A glutamate sits among the aromatic and aliphatic side chains of a β-sheet in the target, a transcription initiation protein or one domain of it. It is the only charged residue in an otherwise largely hydrophobic site.

Target sequence: MAKFITIGYGDRAGYESTAEVVREAAHTHDARLREAGAVMGAAGDPVRVRNHDGAGTRTDEGPYMRSDLPVAGFALIEAADIGEATRLVSQTPCAVAQGVVEIWPLTAP

Starting minibinder, 65 residues: SVFYVYQSGDLVLIYSPYMVILRVEGRLYVKISDDPEEVREGRRELKNELPDNKEAREALEEALR

Predicted starting complex, target first:
Amino acid sequence: MAKFITIGYGDRAGYESTAEVVREAAHTHDARLREAGAVMGAAGDPVRVRNHDGAGTRTDEGPYMRSDLPVAGFALIEAADIGEATRLVSQTPCAVAQGVVEIWPLTAP
Amino acid sequence: SVFYVYQSGDLVLIYSPYMVILRVEGRLYVKISDDPEEVREGRRELKNELPDNKEAREALEEALR
């Protein structure tokens, strides 16, 4: 299992324009992703994840550099690899509600 | 838990007594620990080791208060 830091970006307008059933499903899913533990280090190369309206996952390499959406959440998660991390994250509120989630793999330098 | 977020351009700093996450210049640094002194030391190390980024240094200074 590998560890990842996720940073979600989103705003109220995107959240409110997303159907309530989609938002509720994302919050339920998000509640299952919680994890505790100590972590230290620099991250590897990030991935950005979107799944607006729950209509399909899209990924891009690199950090979210635009800054036109505020940070709305963050998490430390465990997954087998970046593919599983992407699937888990694509169902979270920021990914489905007109936002974006950055995934930063935590790897030793 | 209570934590603070500072965000300006591509700079993101998220912190509490038990964590610091700094995203700056396309890179991310993290320290999460049950021991707040380890986290405070991590913030101090980040301030000392960052490239010349005045905004990030000022945000970390504020977090150290």
């Amino acid at each position: 299992m590998a560890k990842f830091i996720t940073i979600g970006y989103g705003d109220r307008a995107g959240y409110e324009s997303t159907a309530e059933v989609v938002r509720e499903a994302a919050h339920t899913h998000d509640a299952r992703l919680r994890e505790a533990g100590a972590v230290m280090g620099a991250a590897g190369d990030p991935v950005r994840v979107r799944n607006h309206d729950g209509a399909g996952t899209r990924t891009d390499e690199g950090p979210y550099m635009r800054s036109d959406l505020p940070v709305a959440g963050f998490a430390l998660i465990e997954a087998a690899d970046i593919g599983e991390a992407t699937r888990l994250v694509s169902q979270t509120p920021c990914a489905v509600a007109q936002g974006v989630v950055e995934i930063w793999p935590l790897t030793a330098p | 838990s209570v934590f603070y977020v500072y965000q300006s351009g591509d700079l993101v700093l998220i912190y509490s007594p038990y964590m610091v996450i700094l995203r700056v210049e396309g890179r991310l640094y993290v320290k999460i620990s049950d021991d707040p002194e380890e986290v405070r030391e991590g913030r101090r190390e980040l301030k000392n080791e960052l490239p010349d980024n005045k905004e990030a240094r000022e945000a970390l200074e504020e977090a150290l208060r």

All structures and binding effects described here are computed, and none has been measured.

That glutamate, Glu102, forms a salt bridge with binder Arg23. The binder's fourth strand pairs with the backbone of target Val39, Gly41 and Ala43, while its other strands cover target Ile5, Val71 and Phe74. Each mutant is made from, and compared with, the best design so far, called the template.

The first mutant is G9A/R23Y. Binder Gly9, in a loop, grazes target Ser67. Arg23, on the third strand, supplements its salt bridge by lying against target Trp104 and hydrogen-bonding to target Tyr9 and the Tyr64 backbone. Computed binding goes down sharply, and no reliable complex emerges. Tyrosine cannot supply arginine's charge, a plausible cause.

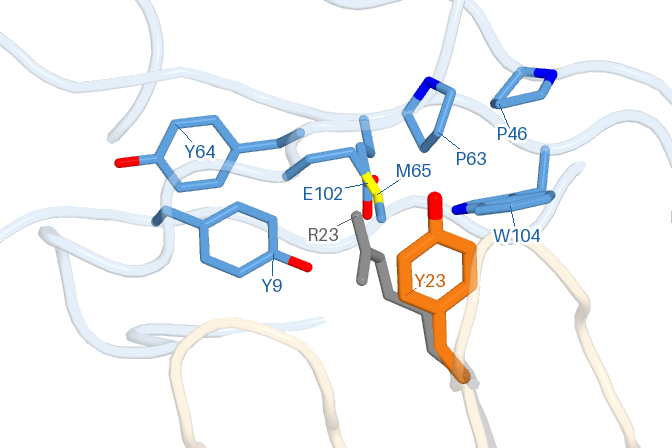
R23Y near target Tyr9, Glu102 and Trp104, with the old side chain gray, the new one orange and target residues blue. In every panel, a dashed line is a polar contact in that particular model; the discussion ignores those that don't recur across predictions.

F3Y/V30A changes the binder's loop residue Phe3, which rests on target Phe74, and fourth-strand Val30, which meets target Ile5, Val39 and Leu106. The mutant is predicted to bind far worse. Its placement is uncertain, and the added hydroxyl cannot be judged apart from the trimmed side chain.

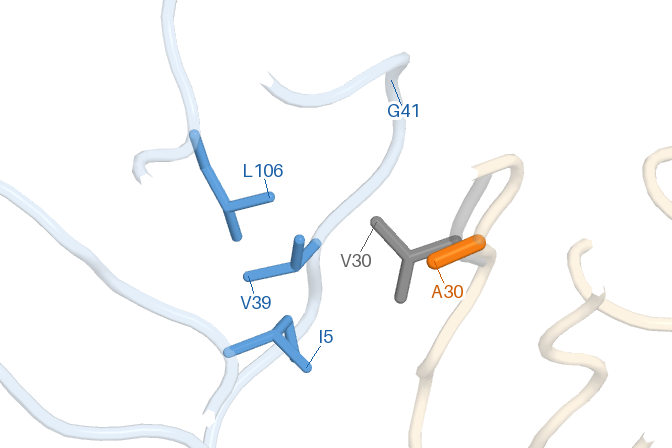
V30A beside target Ile5, Val39, Gly41 and Leu106.

In R23W/R27E, the binder's salt-bridging arginine is replaced along with Arg27, a fourth-strand residue that skims target Trp104. This pair is far inferior by the score and has no dependable binding mode. Removing positive charge and adding negative charge probably suits the surroundings of target Glu102 poorly.

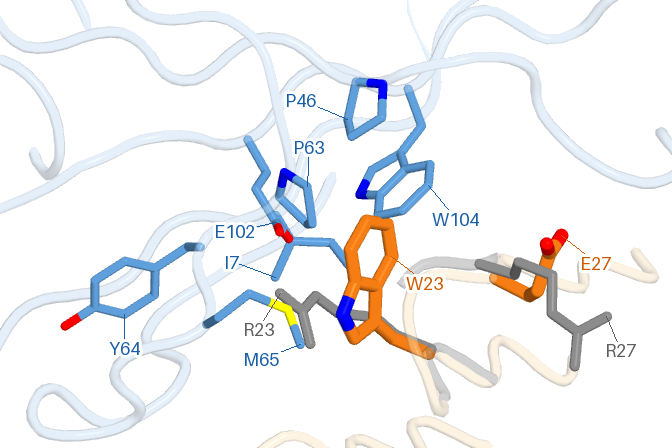
R23W/R27E with target Tyr64, Glu102 and Trp104.

Q7M/I14W alters the binder's first two strands. Gln7 hydrogen-bonds to the backbone of target Leu69 and Val71, and Ile14 leans on target Phe74. Computed binding drops steeply, leaving the new contacts unresolved. Methionine lacks the amide for those bonds and tryptophan may crowd the ring, so either could be responsible.

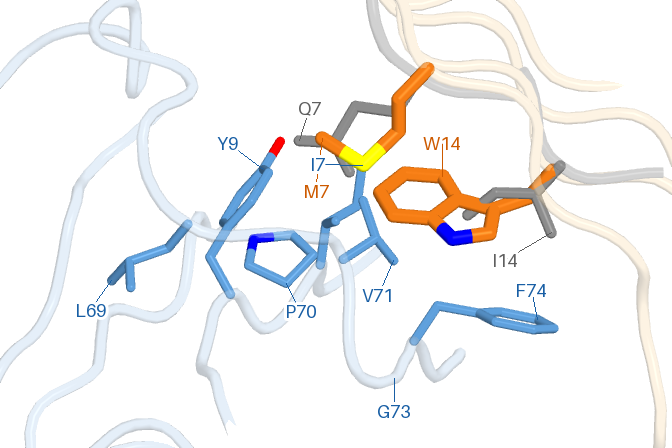
Q7M/I14W with target Leu69, Pro70, Val71 and Phe74.

F3Y/M19V edits binder Phe3 and third-strand Met19, both in contact with target Phe74. The mutant is predicted to bind better and becomes the template. Both new side chains still meet that ring, although binder Ile21 loses touch with target Ile5. Valine favors β-strands and may steady the sheet, but its contribution is not isolated.

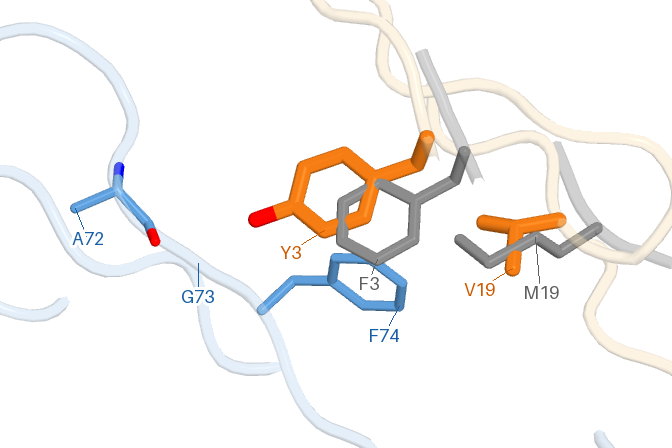
F3Y/M19V beside target Ala72, Gly73 and Phe74.

Next comes I32K/E45P. Binder Ile32 meets target Val39 through both backbone pairing and packing, whereas Glu45, in the binder's first helix, has no lasting target contact. Computed binding goes far down, with no trustworthy arrangement of the chains. A charge on a hydrophobic patch and a proline within a helix are both likely liabilities.

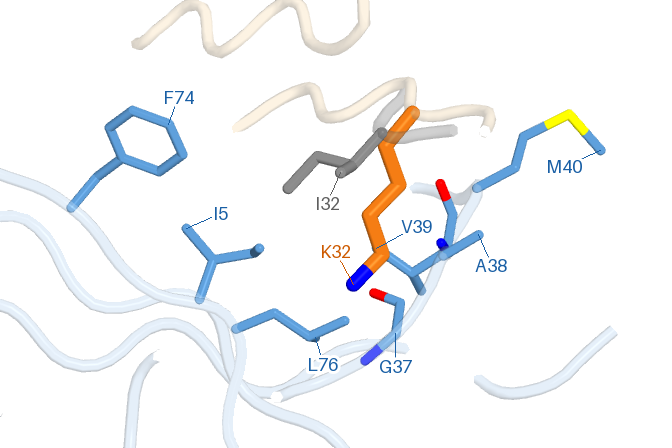
I32K near target Val39, Met40 and Leu76.

R23W/L28V combines a change at the salt bridge with one at binder Leu28, which pairs with target Ala43 and reaches target Ile5 and Trp104. By the score, the result is greatly inferior, and its docking is unclear. Loss of the arginine could suffice as an explanation, leaving the shorter valine's effect unknown.

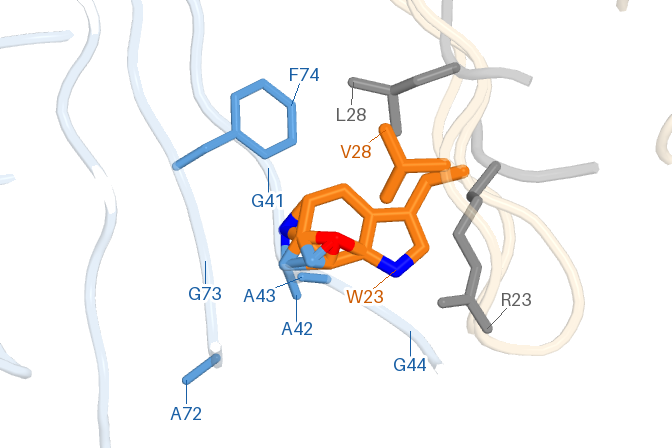
R23W/L28V with target Ala42, Ala43 and Phe74.

R27K/K31A lies on the binder's fourth strand, where Arg27 brushes target Trp104 and Lys31 rests against target Met40. Computed binding goes up, and both edits are carried forward. Lys27 and Ala31 keep the same partners as their predecessors, so the contacts do not explain the gain.

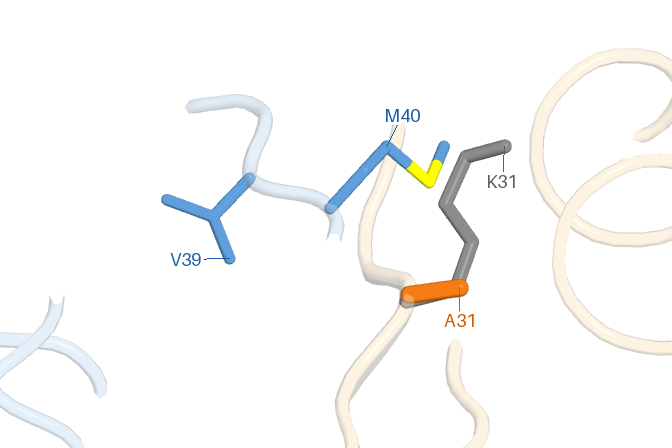
K31A beside target Val39 and Met40.

V30A/G42A shortens binder Val30, over target Ile5, Val39 and Leu106, and adds a methyl to the binder's helical Gly42, which has no regular target partner. Computed binding is about level, and the template stays. Ala30 keeps target Ile5 and its backbone bond to target Gly41 but gives up the rest, while the new helix alanine grazes target Met40. Binder Ile21 and Ile32 gain target Ile5 and Leu76 respectively, perhaps in compensation.

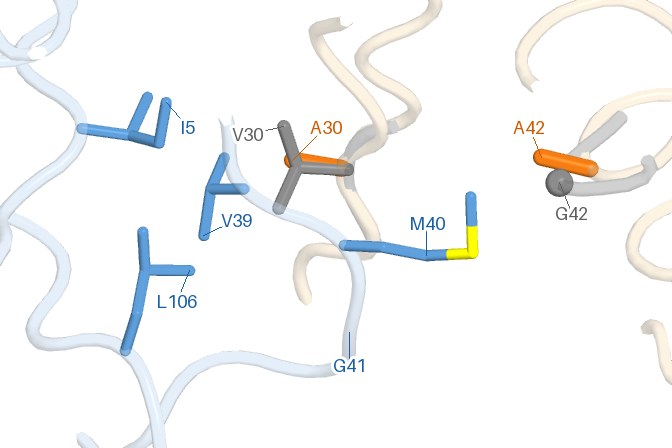
V30A/G42A with target Ile5, Val39, Met40 and Leu106.

V30A/P51K makes the same cut in that hydrophobic patch and replaces Pro51, a binder loop residue off the interface. This mutant is predicted to bind much worse and cannot be placed with certainty. Since Ala30 has just been tolerated, loss of proline's rigidity is a reasonable suspect.

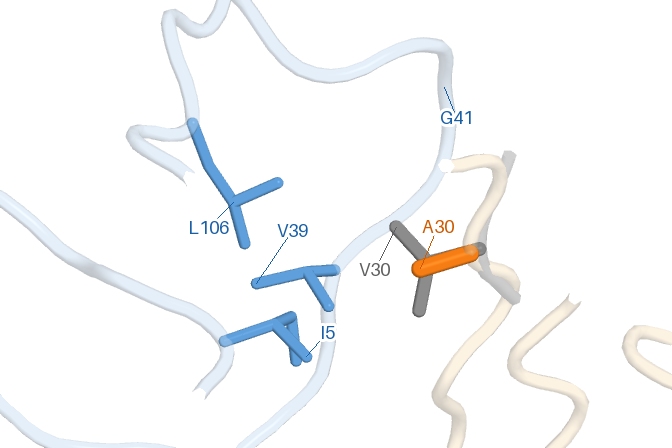
V30A among target Ile5, Val39 and Leu106.

In V30A/R43K, the partner edit falls on binder Arg43, a helix residue without persistent target contact. Computed binding goes down heavily, and no clear complex forms in the model. The contacts offer no reason why adding so conservative a substitution should matter.

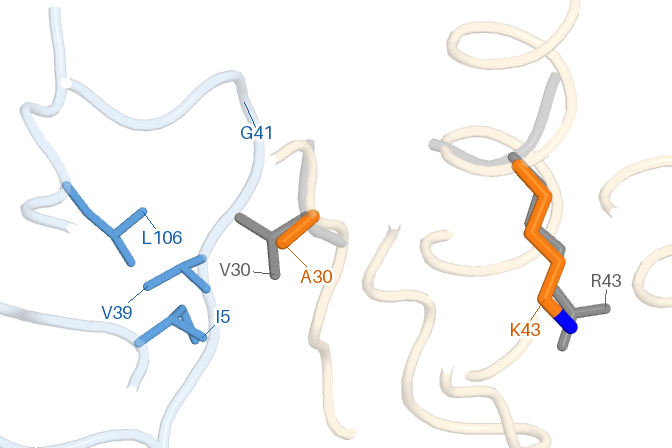
V30A/R43K with target Ile5, Val39, Gly41 and Leu106.

R23H/G26A changes the binder's partner for target Glu102 and its loop residue Gly26, which lightly touches target Pro63, Met65 and Trp104. The mutant is far inferior by the score. The binder sits differently, and neither new residue holds a contact with the target. Histidine, shorter and mostly neutral, probably cannot sustain arginine's network, and alanine may also strain the loop.

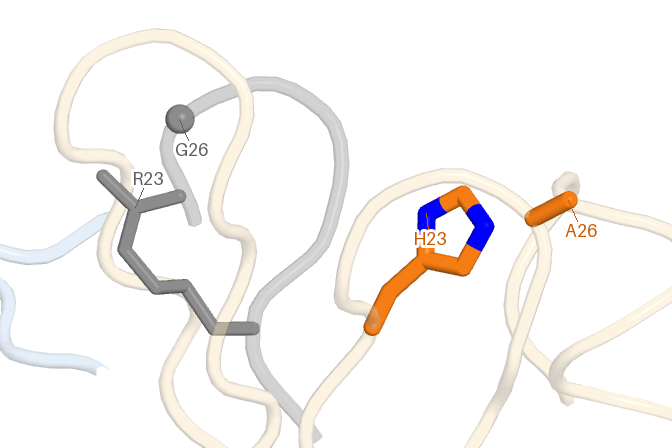
The binder edits R23H/G26A in close-up.

Q7Y/R23L exchanges polar binder residues: Gln7, bonded to the backbone of target Leu69 and Val71, and Arg23, bonded to target Tyr9, Tyr64 and Glu102. Binding is predicted to be far worse. No convincing interface remains, plausibly because these directional bonds help hold the sheets in register.

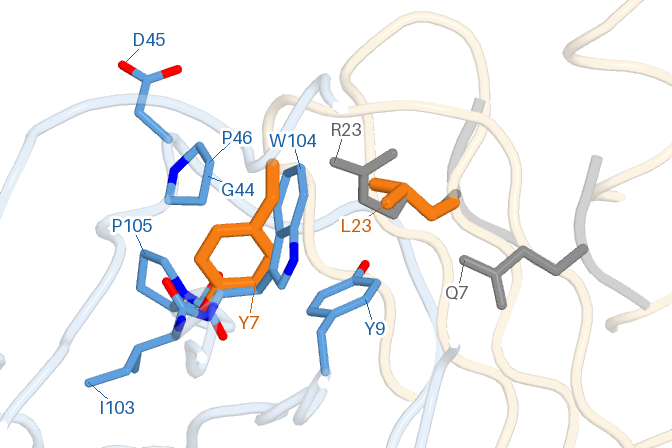
Q7Y/R23L with target Tyr9, Pro46 and Trp104.

R23Y/A31F puts aromatic rings in place of the same arginine and of binder Ala31, which touches target Met40. Computed binding falls a long way, and the geometry is undetermined. Every mutant lacking Arg23 has fared this way, which implicates its loss, although each carries a second edit.

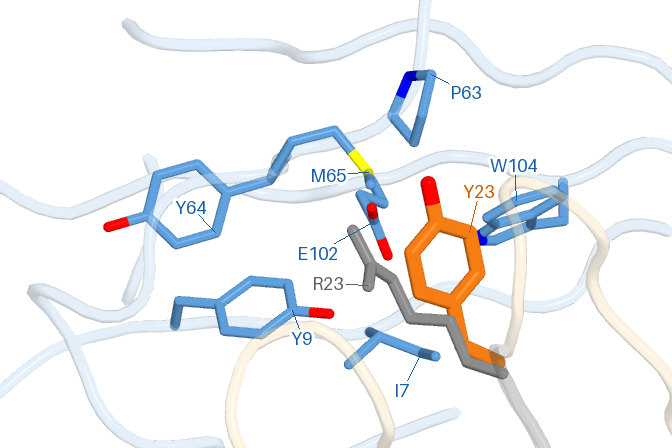
R23Y near target Tyr9, Tyr64, Glu102 and Trp104.

Y6F/V30A removes the hydroxyl from binder Tyr6, a first-strand residue with no stable target contact, and again trims the valine facing target Ile5, Val39 and Leu106. Superior by the score, this mutant becomes the template. Ala30 retains target Ile5 and the bond to target Gly41. Binder Ile21, Tyr29 and Ile32 gain target Ile5, Gly41 and Leu76 respectively, while binder Ala31 leaves target Met40. Similar repacking brings no gain in V30A/G42A, so Phe6 may be helping through the binder's own fold.

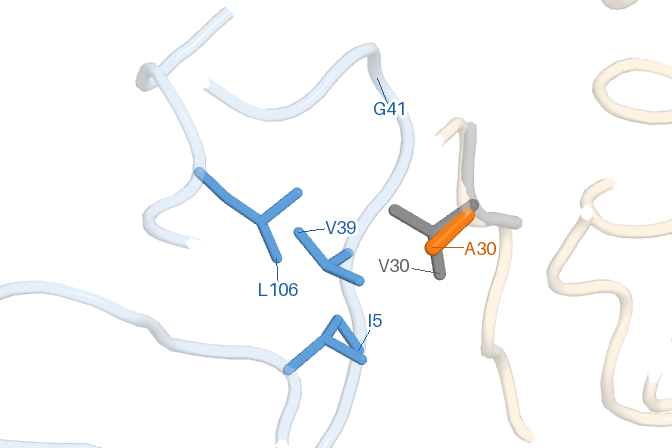
V30A facing target Ile5, Val39, Gly41 and Leu106.

Y4T/E49K involves binder Tyr4, on the first strand but outside the interface, and helical Glu49, which just reaches target Ala42. The mutant is predicted to bind far worse, with no well-defined position on the target. Such sparse contacts explain little, though losing a large aromatic residue might loosen the fold.

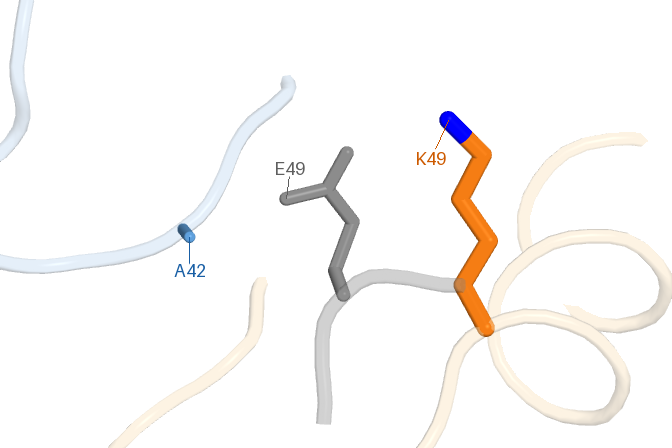
E49K beside target Ala42.

S8K/D34E lengthens first-strand Ser8 and loop residue Asp34 of the binder, neither of which steadily engages the target. Computed binding goes down by a wide margin. The modelled complex is unreliable, and the contacts reveal no cause.

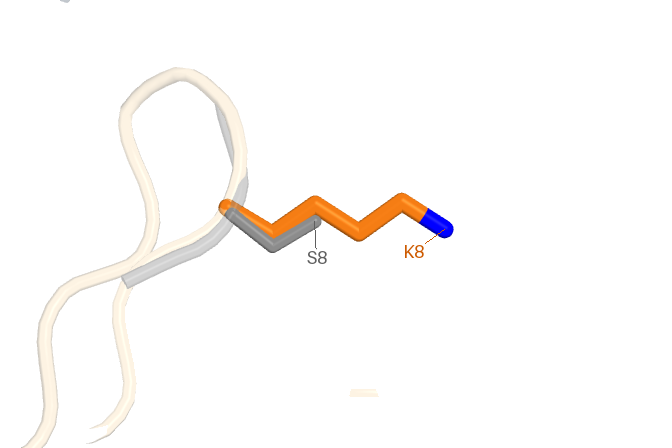
The binder edit S8K in close-up.

The best design overall is therefore F3Y/Y6F/M19V/R27K/V30A/K31A. It is predicted to bind far better than the starting design, through a confidently modelled interface.

Final sequence: SVYYVFQSGDLVLIYSPYVVILRVEGKLYAAISDDPEEVREGRRELKNELPDNKEAREALEEALR

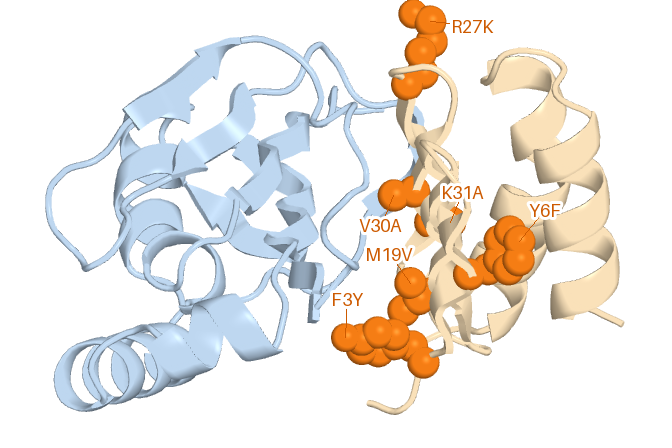
The final complex, with the target pale blue, the binder pale orange and side chains that differ from the start as orange spheres.

For this target, the predictions favor a hydrophobic sheet located by specific polar groups. Binder position 23 calls for arginine, to engage target Glu102, Tyr9, Tyr64 and Trp104, and glutamine at position 7 suits the backbone of target Leu69 and Val71. Binder Tyr3, Ile14, Val19 and Ile21 supply aromatic and branched surfaces around target Phe74, while binder Val5 and Val12 cover target Val71. Binder Leu28, Ala30 and Ile32 provide strand pairing with nonpolar side chains. Alanine serves at binder positions 30 and 31, though at 30 its success depends on the accompanying edit.

The predictions disfavor mutants that replace the binder's Arg23 or Gln7, put a charge at position 32 or introduce proline into its helix, with the caveat that these edits all come in pairs. They also favor caution away from the interface, where even mild substitutions can accompany a large loss of computed binding.